# Designing a nanobody against a Rieske protein

The target is a Rieske (2Fe-2S) protein from Bradymonadales.

Target sequence: MATREELLAQGFEEVCGLDEVGKVLPSRFKVGDRAVLLCMDGERVRAVDEICPHKSRSMAYGVIFDGKIICPHHQYAFDLETGRCDHRSAPVHVYEVVVEEERVWVRP

Starting nanobody, numbered sequentially along the chain: QLQLVESGGGLVQAGGSMRLSCAASGTIINYVVGWHRQAPGKQRELVAKIFRDATYYDDSVKGRFTISRDNTKNTVYLQMNSLKVEDTAVYYCAAIPFSDDGDFYWGQGTQVTVSS

Modelled complex:
């Protein structure tokens, strides 16, 4: 169990409550100077860049399905754990996430 | 081509309520539909979005605004309660299908003015 002090020392930022993380529609938050999408992947919280690496479009209107975020613009699906795409797209950046006492922490 | 038409805007006193409607020309069940707003001199910002039964709200409107839909009427609603002067904006309905060309469809906008 990591303390708040330990998480801050490791560069994590407290973002939201666990109940604010989207199960179907990603939840958008600012983490540092970046826009991050928080997504439930089963019981795990995943965090990815908002900007789809294919054509640099926002995935804020994306849908979470089967451990992936599906970009609405060209239906590219990115694995929430690895960021890898099922097409010839570069991977989306995945952030490290810690859930502690029902609070979500993300390292930018 | 999906067409979106917003309605229900107007003038309302602070603390009041207003309901916006976004009527679509066809079936929208497999679209992510959202409400955006643009205040004078500001960028257009997402207010709320809905996909089937899942909803999302910007922090500025949580607890005050409710997005919902009626699939038999192909209409998405935004119920706005406890309105504040800072809610004054043109409100736009947007929808995006999951297709190869994934472009937004936008409505024309409806003005909401909240007076003190």
């Amino acid at each position: 169990m990591a303390t708040r002090e330990e998480l801050l020392a490791q560069g994590f930022e407290e973002v939201c409550g666990l109940d604010e993380v989207g199960k179907v529609l990603p939840s958008r938050f600012k983490v540092g100077d970046r826009a991050v999408l928080l997504c439930m992947d089963g019981e795990r919280v995943r965090a990815v860049d908002e900007i789809c690496p294919h054509k640099s479009r926002s995935m804020a209107y994306g849908v979470i399905f089967d451990g992936k975020i599906i970009c609405p613009h060209h239906q590219y699906a990115f694995d929430l754990e690895t960021g890898r795409c099922d097409h010839r797209s570069a991977p989306v950046h995945v952030y490290e996430v810690v859930v502690e006492e029902e609070r979500v922490w993300v390292r930018p | 081509q999906l067409q979106l038409v917003e309605s229900g805007g107007g003038l309302v006193q602070a603390g009041g309520s207003m309901r916006l409607s976004c009527a679509a020309s066809g079936t929208i069940i497999n679209y992510v539909v959202g409400w955006h707003r643009q205040a004078p001199g500001k960028q257009r910002e997402l207010v709320a979005k809905i996909f089937r039964d899942a909803t999302y709200y910007d922090d500025s409107v949580k607890g005050r605004f409710t997005i919902s839909r009626d699939n038999t009427k192909n209409t998405v609603y935004l119920q706005m309660n406890s309105l504040k002067v800072e809610d004054t904006a043109v409100y736009y309905c947007a929808a995006i299908p999951f297709s190869d060309d994934g472009d937004f469809y936008w409505g024309q906008g409806t003005q909401v003015t909240v007076s003190s």

All structures and outcomes here are computed rather than measured, so real binding may differ.

## Trial 1: V32I, A54R and D100N

With V32I, A54R and D100N, interaction with the target is predicted to be strongly disfavoured. In the starting binder, V32 in CDR1 rests against target L25 and Y61, A54 in CDR2 against target V24 and L25, and D100 in CDR3 grazes target H74 and Q75. The variant has no reliable pose, so crowding by the larger side chains is only a guess. The starting design remains the running best.

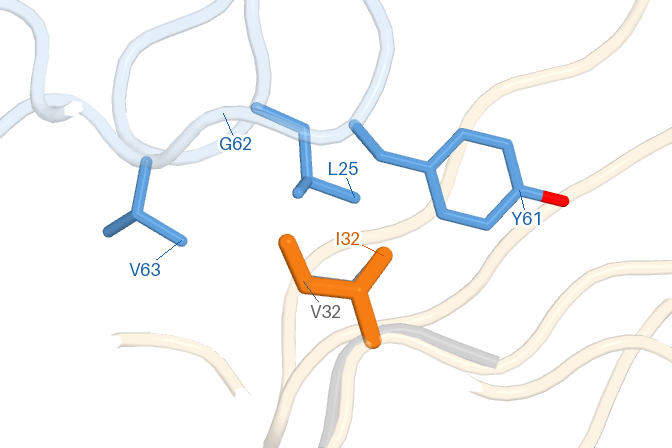
V32I near target L25 and Y61, with the variant laid onto the earlier pose (old side chain gray, new one orange, target residues blue). Here and below, any dashes link polar atoms that lie close in one sampled model; the text follows the consensus of the predictions, so the two can differ.

## Trial 2: S99L and D100S

In the S99L and D100S variant, predicted recognition of the target is better. Both CDR3 positions go from glancing contact to backbone hydrogen bonds with target Q75, while binder F98 gives up its own. Binder Y56 gains packing against target R28, and binder V32 leaves target L25. Since the new bonds use the backbone, the benefit may lie in how the loop sits. Both replacements are carried forward.

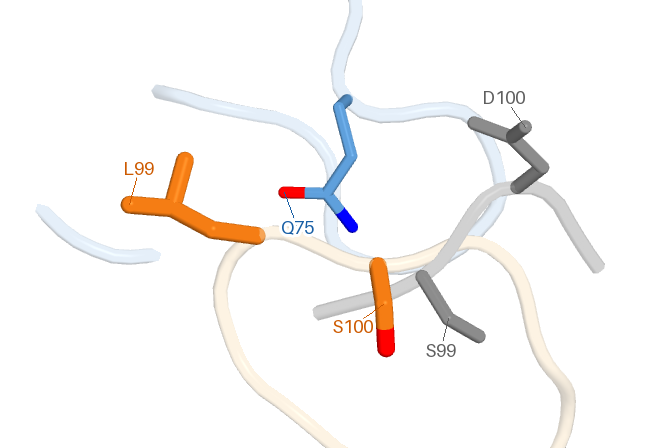
S99L and D100S beside target Q75, with the old binder laid onto the new pose.

## Trial 3: F98L, L99S and S100D

The short version for F98L, L99S and S100D: worse predicted binding. Binder F98 lies against target V63 and I70; leucine keeps V63, trades I70 for P72 and gains a backbone bond to target Q75. Position 99 keeps its bond to Q75, but position 100 does not. Undoing trial 2 could itself explain the decline, so the cost of F98L is unclear.

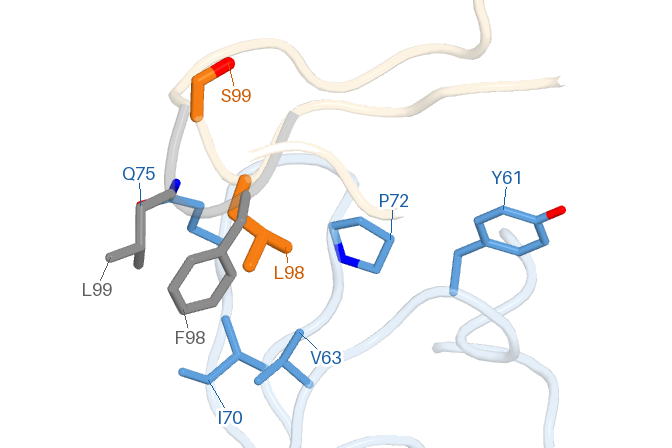
F98L and L99S among target V63, I70, P72 and Q75.

## Trial 4: F51W and S100N

For F51W and S100N, the model expects binding to fall. Binder F51 in CDR2 covers a hydrophobic patch of target V24, L25 and V63, and the binder's S100 backbone bonds to target Q75. Tryptophan may fit that patch less well, but the variant cannot be placed with confidence.

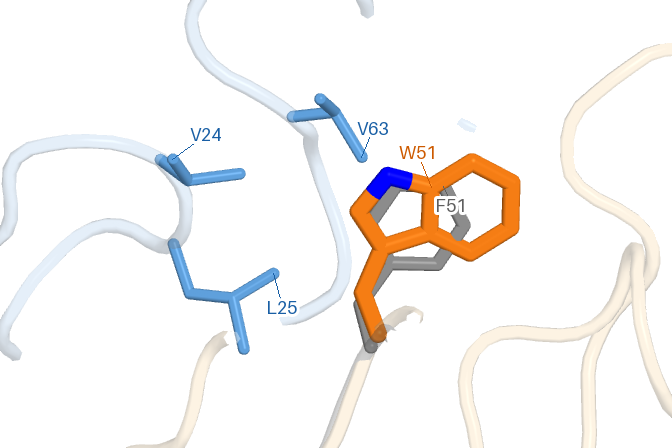
F51W beside target V24, L25 and V63.

## Trial 5: V32M and F51L

With V32M and F51L, the modelled interaction is strongly disfavoured. In the running best, V32 touches target Y61 and F51 spans target V24, L25 and V63. Both replacements remain hydrophobic, which suggests that shape matters too, although there is no dependable pose to show how.

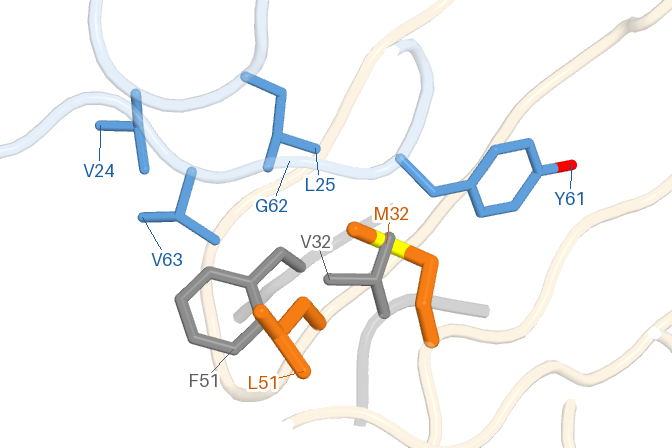
V32M and F51L near target V24, L25, Y61 and V63.

## Trial 6: F51T, S100K and F104I

In the F51T, S100K and F104I variant, computed recognition is much poorer. The binder loses the F51 ring from the hydrophobic patch and the F104 ring from target Y61 and H73, while a long lysine replaces the serine beside target Q75. Lost aromatic packing is a plausible cause, but the new pose is uncertain.

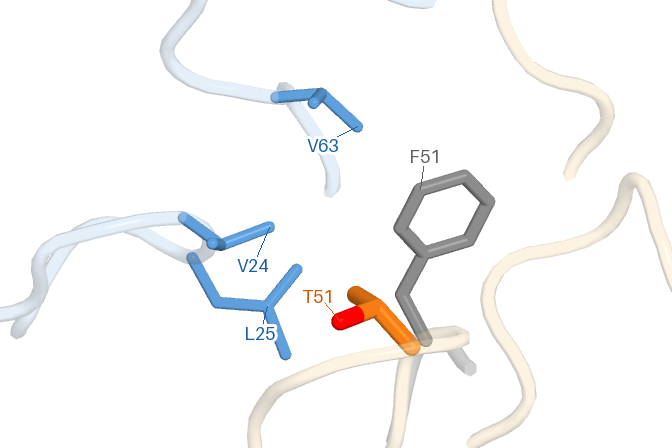
F51T near target V24, L25 and V63, with the variant laid onto the earlier pose.

## Trial 7: L99S and S100E

In short, L99S and S100E give worse predicted binding. Both positions bond to target Q75 through the backbone in the running best. Side chains can influence such bonds by changing a loop's preferred shape, but without a trustworthy pose the contacts cannot explain this result.

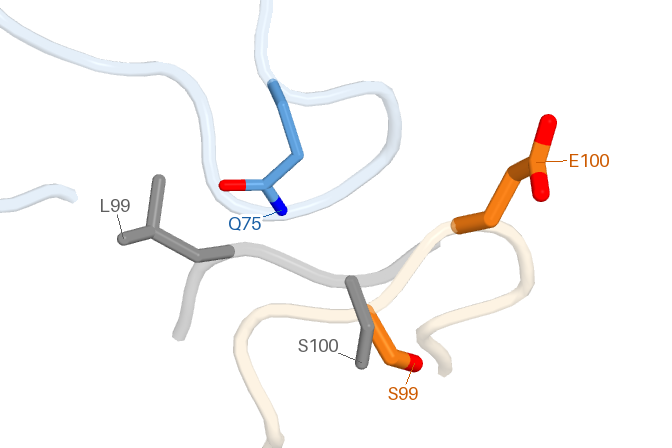
L99S and S100E beside target Q75, with the variant laid onto the earlier pose.

## Trial 8: Y56D and I96V

For Y56D and I96V, the model expects binding to rise sharply. Binder Y56 lies against target S27 and R28 and bonds to the R28 backbone; aspartate keeps the S27 contact and hydrogen-bonds to that serine instead. In CDR3, valine retains isoleucine's contacts with target Y61 and P72 but loses H73. A compact acid may suit this polar strand near an arginine, although no salt bridge appears and either replacement could be responsible. Both enter the running best.

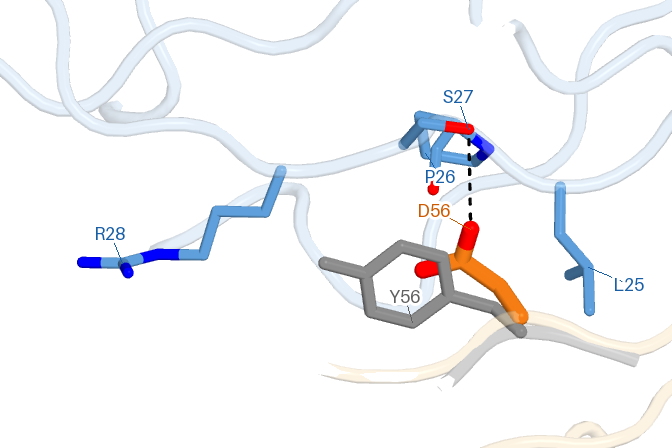
Y56D beside target L25, P26, S27 and R28.

## Trial 9: D56Y, V96F and P97R

With D56Y, V96F and P97R, interaction is predicted to be strongly disfavoured. Tyrosine resumes its contacts with target S27 and R28. Phenylalanine at 96 keeps target P72 but loses Y61, and arginine at 97 loses proline's faint touch on target Q75. Excess bulk at 56 or 96 is a possible explanation.

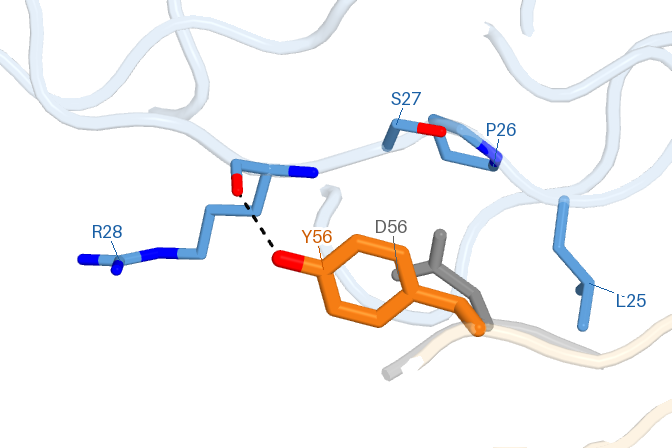
D56Y beside target L25, P26, S27 and R28.

## Trial 10: I28T and A54E

In the I28T and A54E variant, predicted recognition is about the same. Binder position 28 has no lasting target contact either way. Glutamate at 54 extends alanine's contact with target V24 and L25 to G22 and K23, and hydrogen-bonds to the backbone of K23, V24 and L25.

Elsewhere, binder Y31 gains contacts, binder H36 loses its packing against target Y61, and binder D56 switches its bond from target S27 to the R28 backbone. Gains and losses may cancel, and neither replacement is kept.

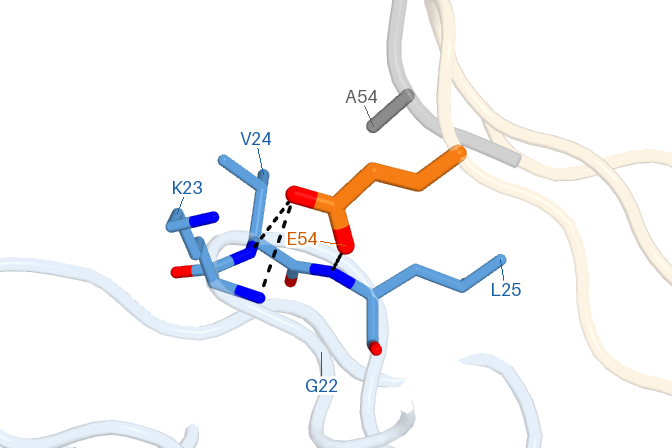
A54E beside target G22, K23, V24 and L25.

## Trial 11: V33R, L99S and S100E

The short version for V33R, L99S and S100E: worse expected binding. Binder position 33 only brushes target Y61, before and after. Positions 99 and 100 lose their backbone bonds to target Q75. New backbone bonds from binder S99 to target H74 and from binder G102 to target H73 apparently do not compensate.

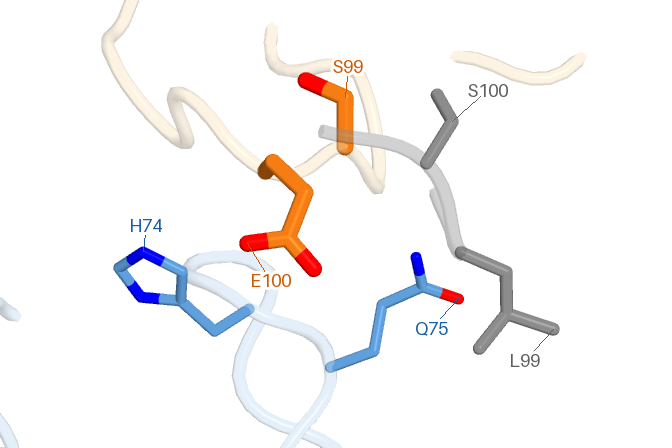
L99S and S100E near target H74 and Q75, with the old binder laid onto the new pose.

## Trial 12: V32W, T55Q and L99I

For V32W, T55Q and L99I, the model expects binding to fall sharply. In the running best, V32 meets target Y61, T55 grazes target L25 and L99 bonds to target Q75. No reliable pose emerges. As in trials 1 and 5, a larger residue at 32 accompanies a large decline, suggesting limited room there, though other replacements always come with it.

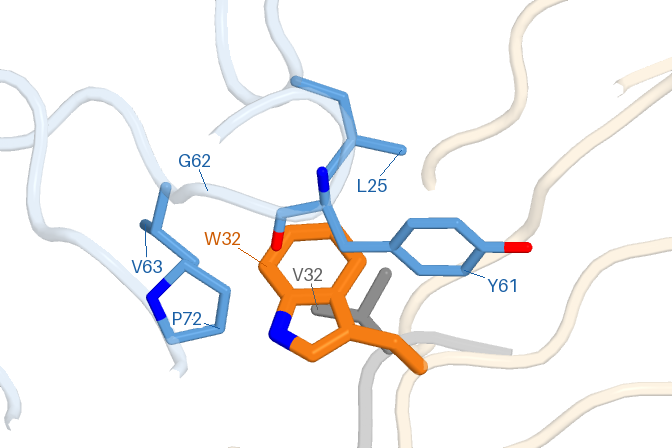
V32W among target L25, Y61, V63 and P72.

## Trial 13: I29S, A54E and P97R

With I29S, A54E and P97R, the modelled interaction is favoured. Glutamate again reaches beyond alanine's contacts to bond with the backbone of target K23, V24 and L25; a carboxylate is well suited to a loop's exposed amide groups. Binder position 29 has no steady target contact, and position 97 loses its slight one with target Q75.

Binder F104 gains target P72, binder D56 shifts its bond to the target R28 backbone, and binder L99 loses its bond to target Q75. Since A54E brings no net gain in trial 10, its companions probably matter, though the contacts do not show how. All three replacements are carried forward.

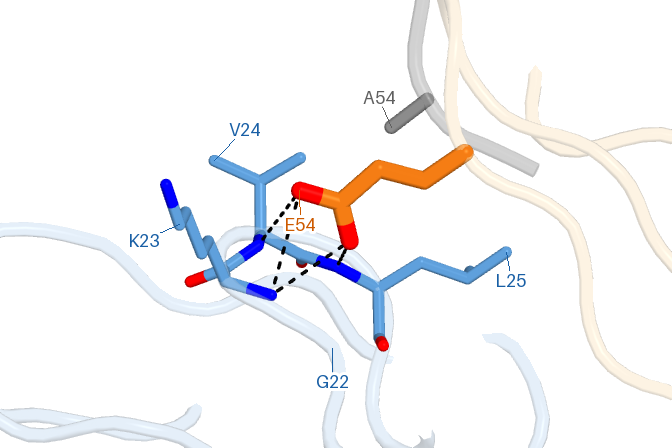
A54E alongside target G22, K23, V24 and L25.

## Trial 14: D56Q and F104V

In the D56Q and F104V variant, computed recognition is much poorer. Glutamine touches target L25 and S27 and bonds to S27 in place of the R28 backbone. Valine holds none of the contacts that binder F104 makes with target Y61, P72 and H73, probably because it is too short to reach those rings.

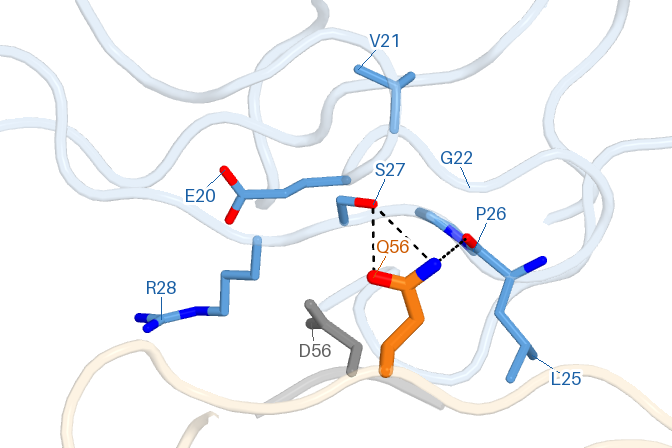
D56Q near target L25, P26, S27 and R28.

## Trial 15: D56Y and F104A

In short, D56Y and F104A give far worse predicted binding. Tyrosine preserves the bond to the target R28 backbone, whereas alanine abandons target Y61, P72 and H73. Binder A94 now meets target Y61, and binder L99 takes over target I70 from binder F98, but these adjustments seem a poor substitute for the missing ring.

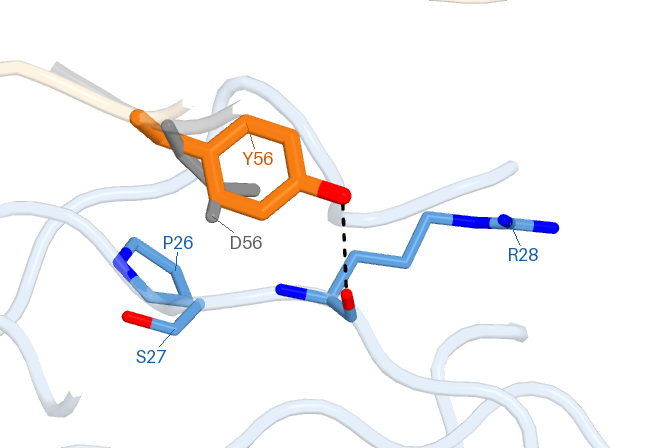
D56Y beside target P26, S27 and R28.

## Trial 16: G34R, D56T and F104E

For G34R, D56T and F104E, the model expects binding to fall steeply. Target Y61 loses its hydrogen bonds to the binder's G34 backbone and H36, along with packing from binder positions 32 and 104. Threonine at 56 touches target L25 instead of S27 and R28. Charged side chains probably disrupt the snug site around Y61, and a new salt bridge from binder D58 to target R28 does not rescue the design.

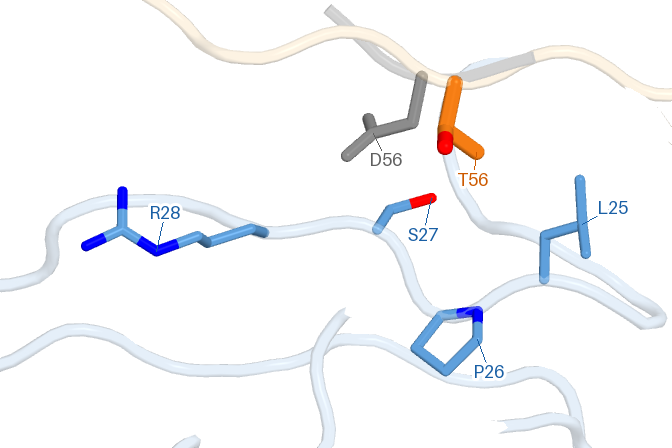
D56T near target L25, P26, S27 and R28.

## Trial 17: L99S and S100R

With L99S and S100R, interaction is predicted to be disfavoured. Binder position 99 only skims the target as either residue, while arginine at 100 loses serine's backbone bond to target Q75. Aspartate and glutamate also lack this bond, so small size may matter more here than the sign of the charge.

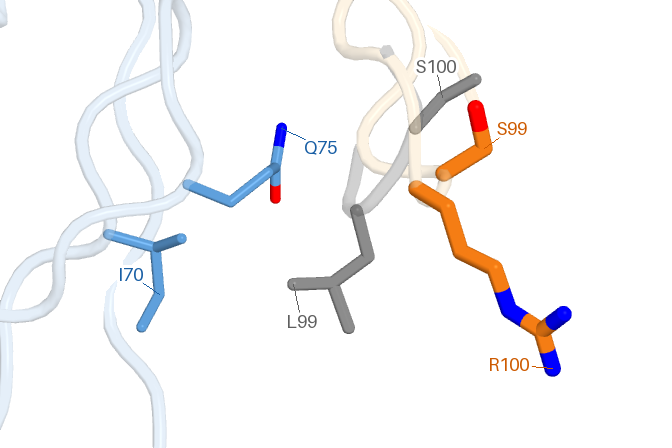
L99S and S100R near target I70 and Q75.

## Trial 18: D56Y and F98L

In the D56Y and F98L variant, predicted recognition is much poorer. Tyrosine keeps the bond to target R28 and adds packing there. Leucine retains target V63 but loses I70, binder F51 slips off target V63, and binder D59 approaches the like-charged target E20. Thinner hydrophobic coverage and charge repulsion may both contribute.

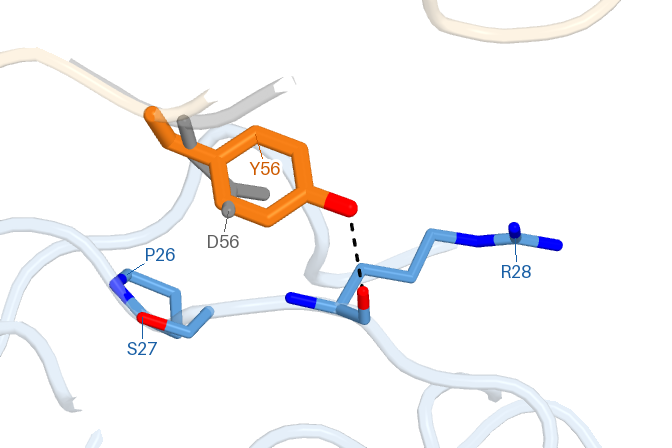
D56Y alongside target P26, S27 and R28.

## Trial 19: F51G and D56M

The short version for F51G and D56M: far worse expected binding. Glycine reduces the ring's coverage of target V24, L25 and V63 to a faint touch on L25. Methionine lies against target L25 and S27 without aspartate's bond to R28. Binder L99 picks up target V63 and I70 as binder F98 loses I70, which apparently does not make up the deficit.

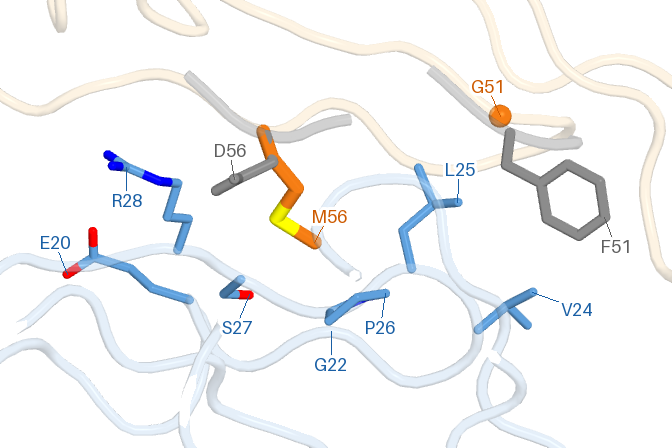
D56M and F51G near target V24, L25, S27 and R28.

## The resulting design

The best design overall comes from trial 13 and carries I29S, A54E, Y56D, I96V, P97R, S99L and D100S. Its interface is modelled with confidence, and its predicted binding is far better than that of the start.

Final sequence: QLQLVESGGGLVQAGGSMRLSCAASGTISNYVVGWHRQAPGKQRELVAKIFRDETDYDDSVKGRFTISRDNTKNTVYLQMNSLKVEDTAVYYCAAVRFLSDGDFYWGQGTQVTVSS

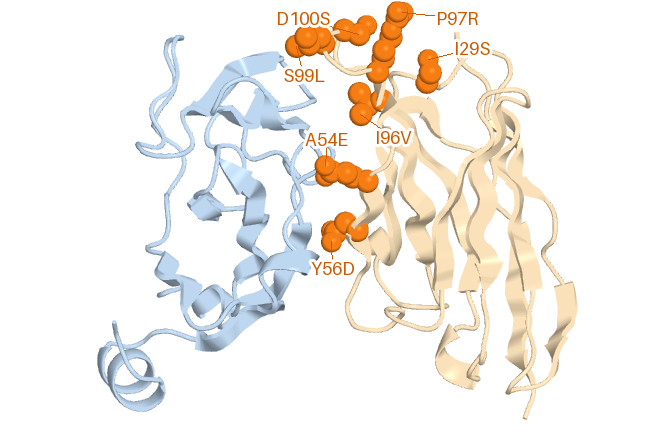
The whole final complex, with the target pale blue, the binder pale orange and side chains that differ from the start as orange spheres.

## What this target wants from a binder

Because replacements always come in groups, preferences at single positions are inferences. The predictions favour a close-fitting site around target Y61, formed by binder V32, G34, H36, L46, V96 and F104. They also favour phenylalanine at three binder positions: 51 against target V24, L25 and V63; 98 against target V63 and I70; and 104 against target Y61, P72 and H73.

Around this core, the favoured polar residues largely engage backbone. Aspartate at binder 56 bonds to that of target R28, and glutamate at 54 to that of target K23 through L25, though its benefit is less certain. A small serine at binder 100 offers its own backbone to target Q75, paired with leucine at 99. Binder K49 bonds to the backbone of target P26 and A60, and binder K62 forms a salt bridge with target E20, but neither is tested by replacement.

The predictions argue against enlarging binder positions 32, 34 or 96, exchanging the phenylalanines at 51, 98 or 104, giving up aspartate at 56, and placing larger or charged side chains at 100.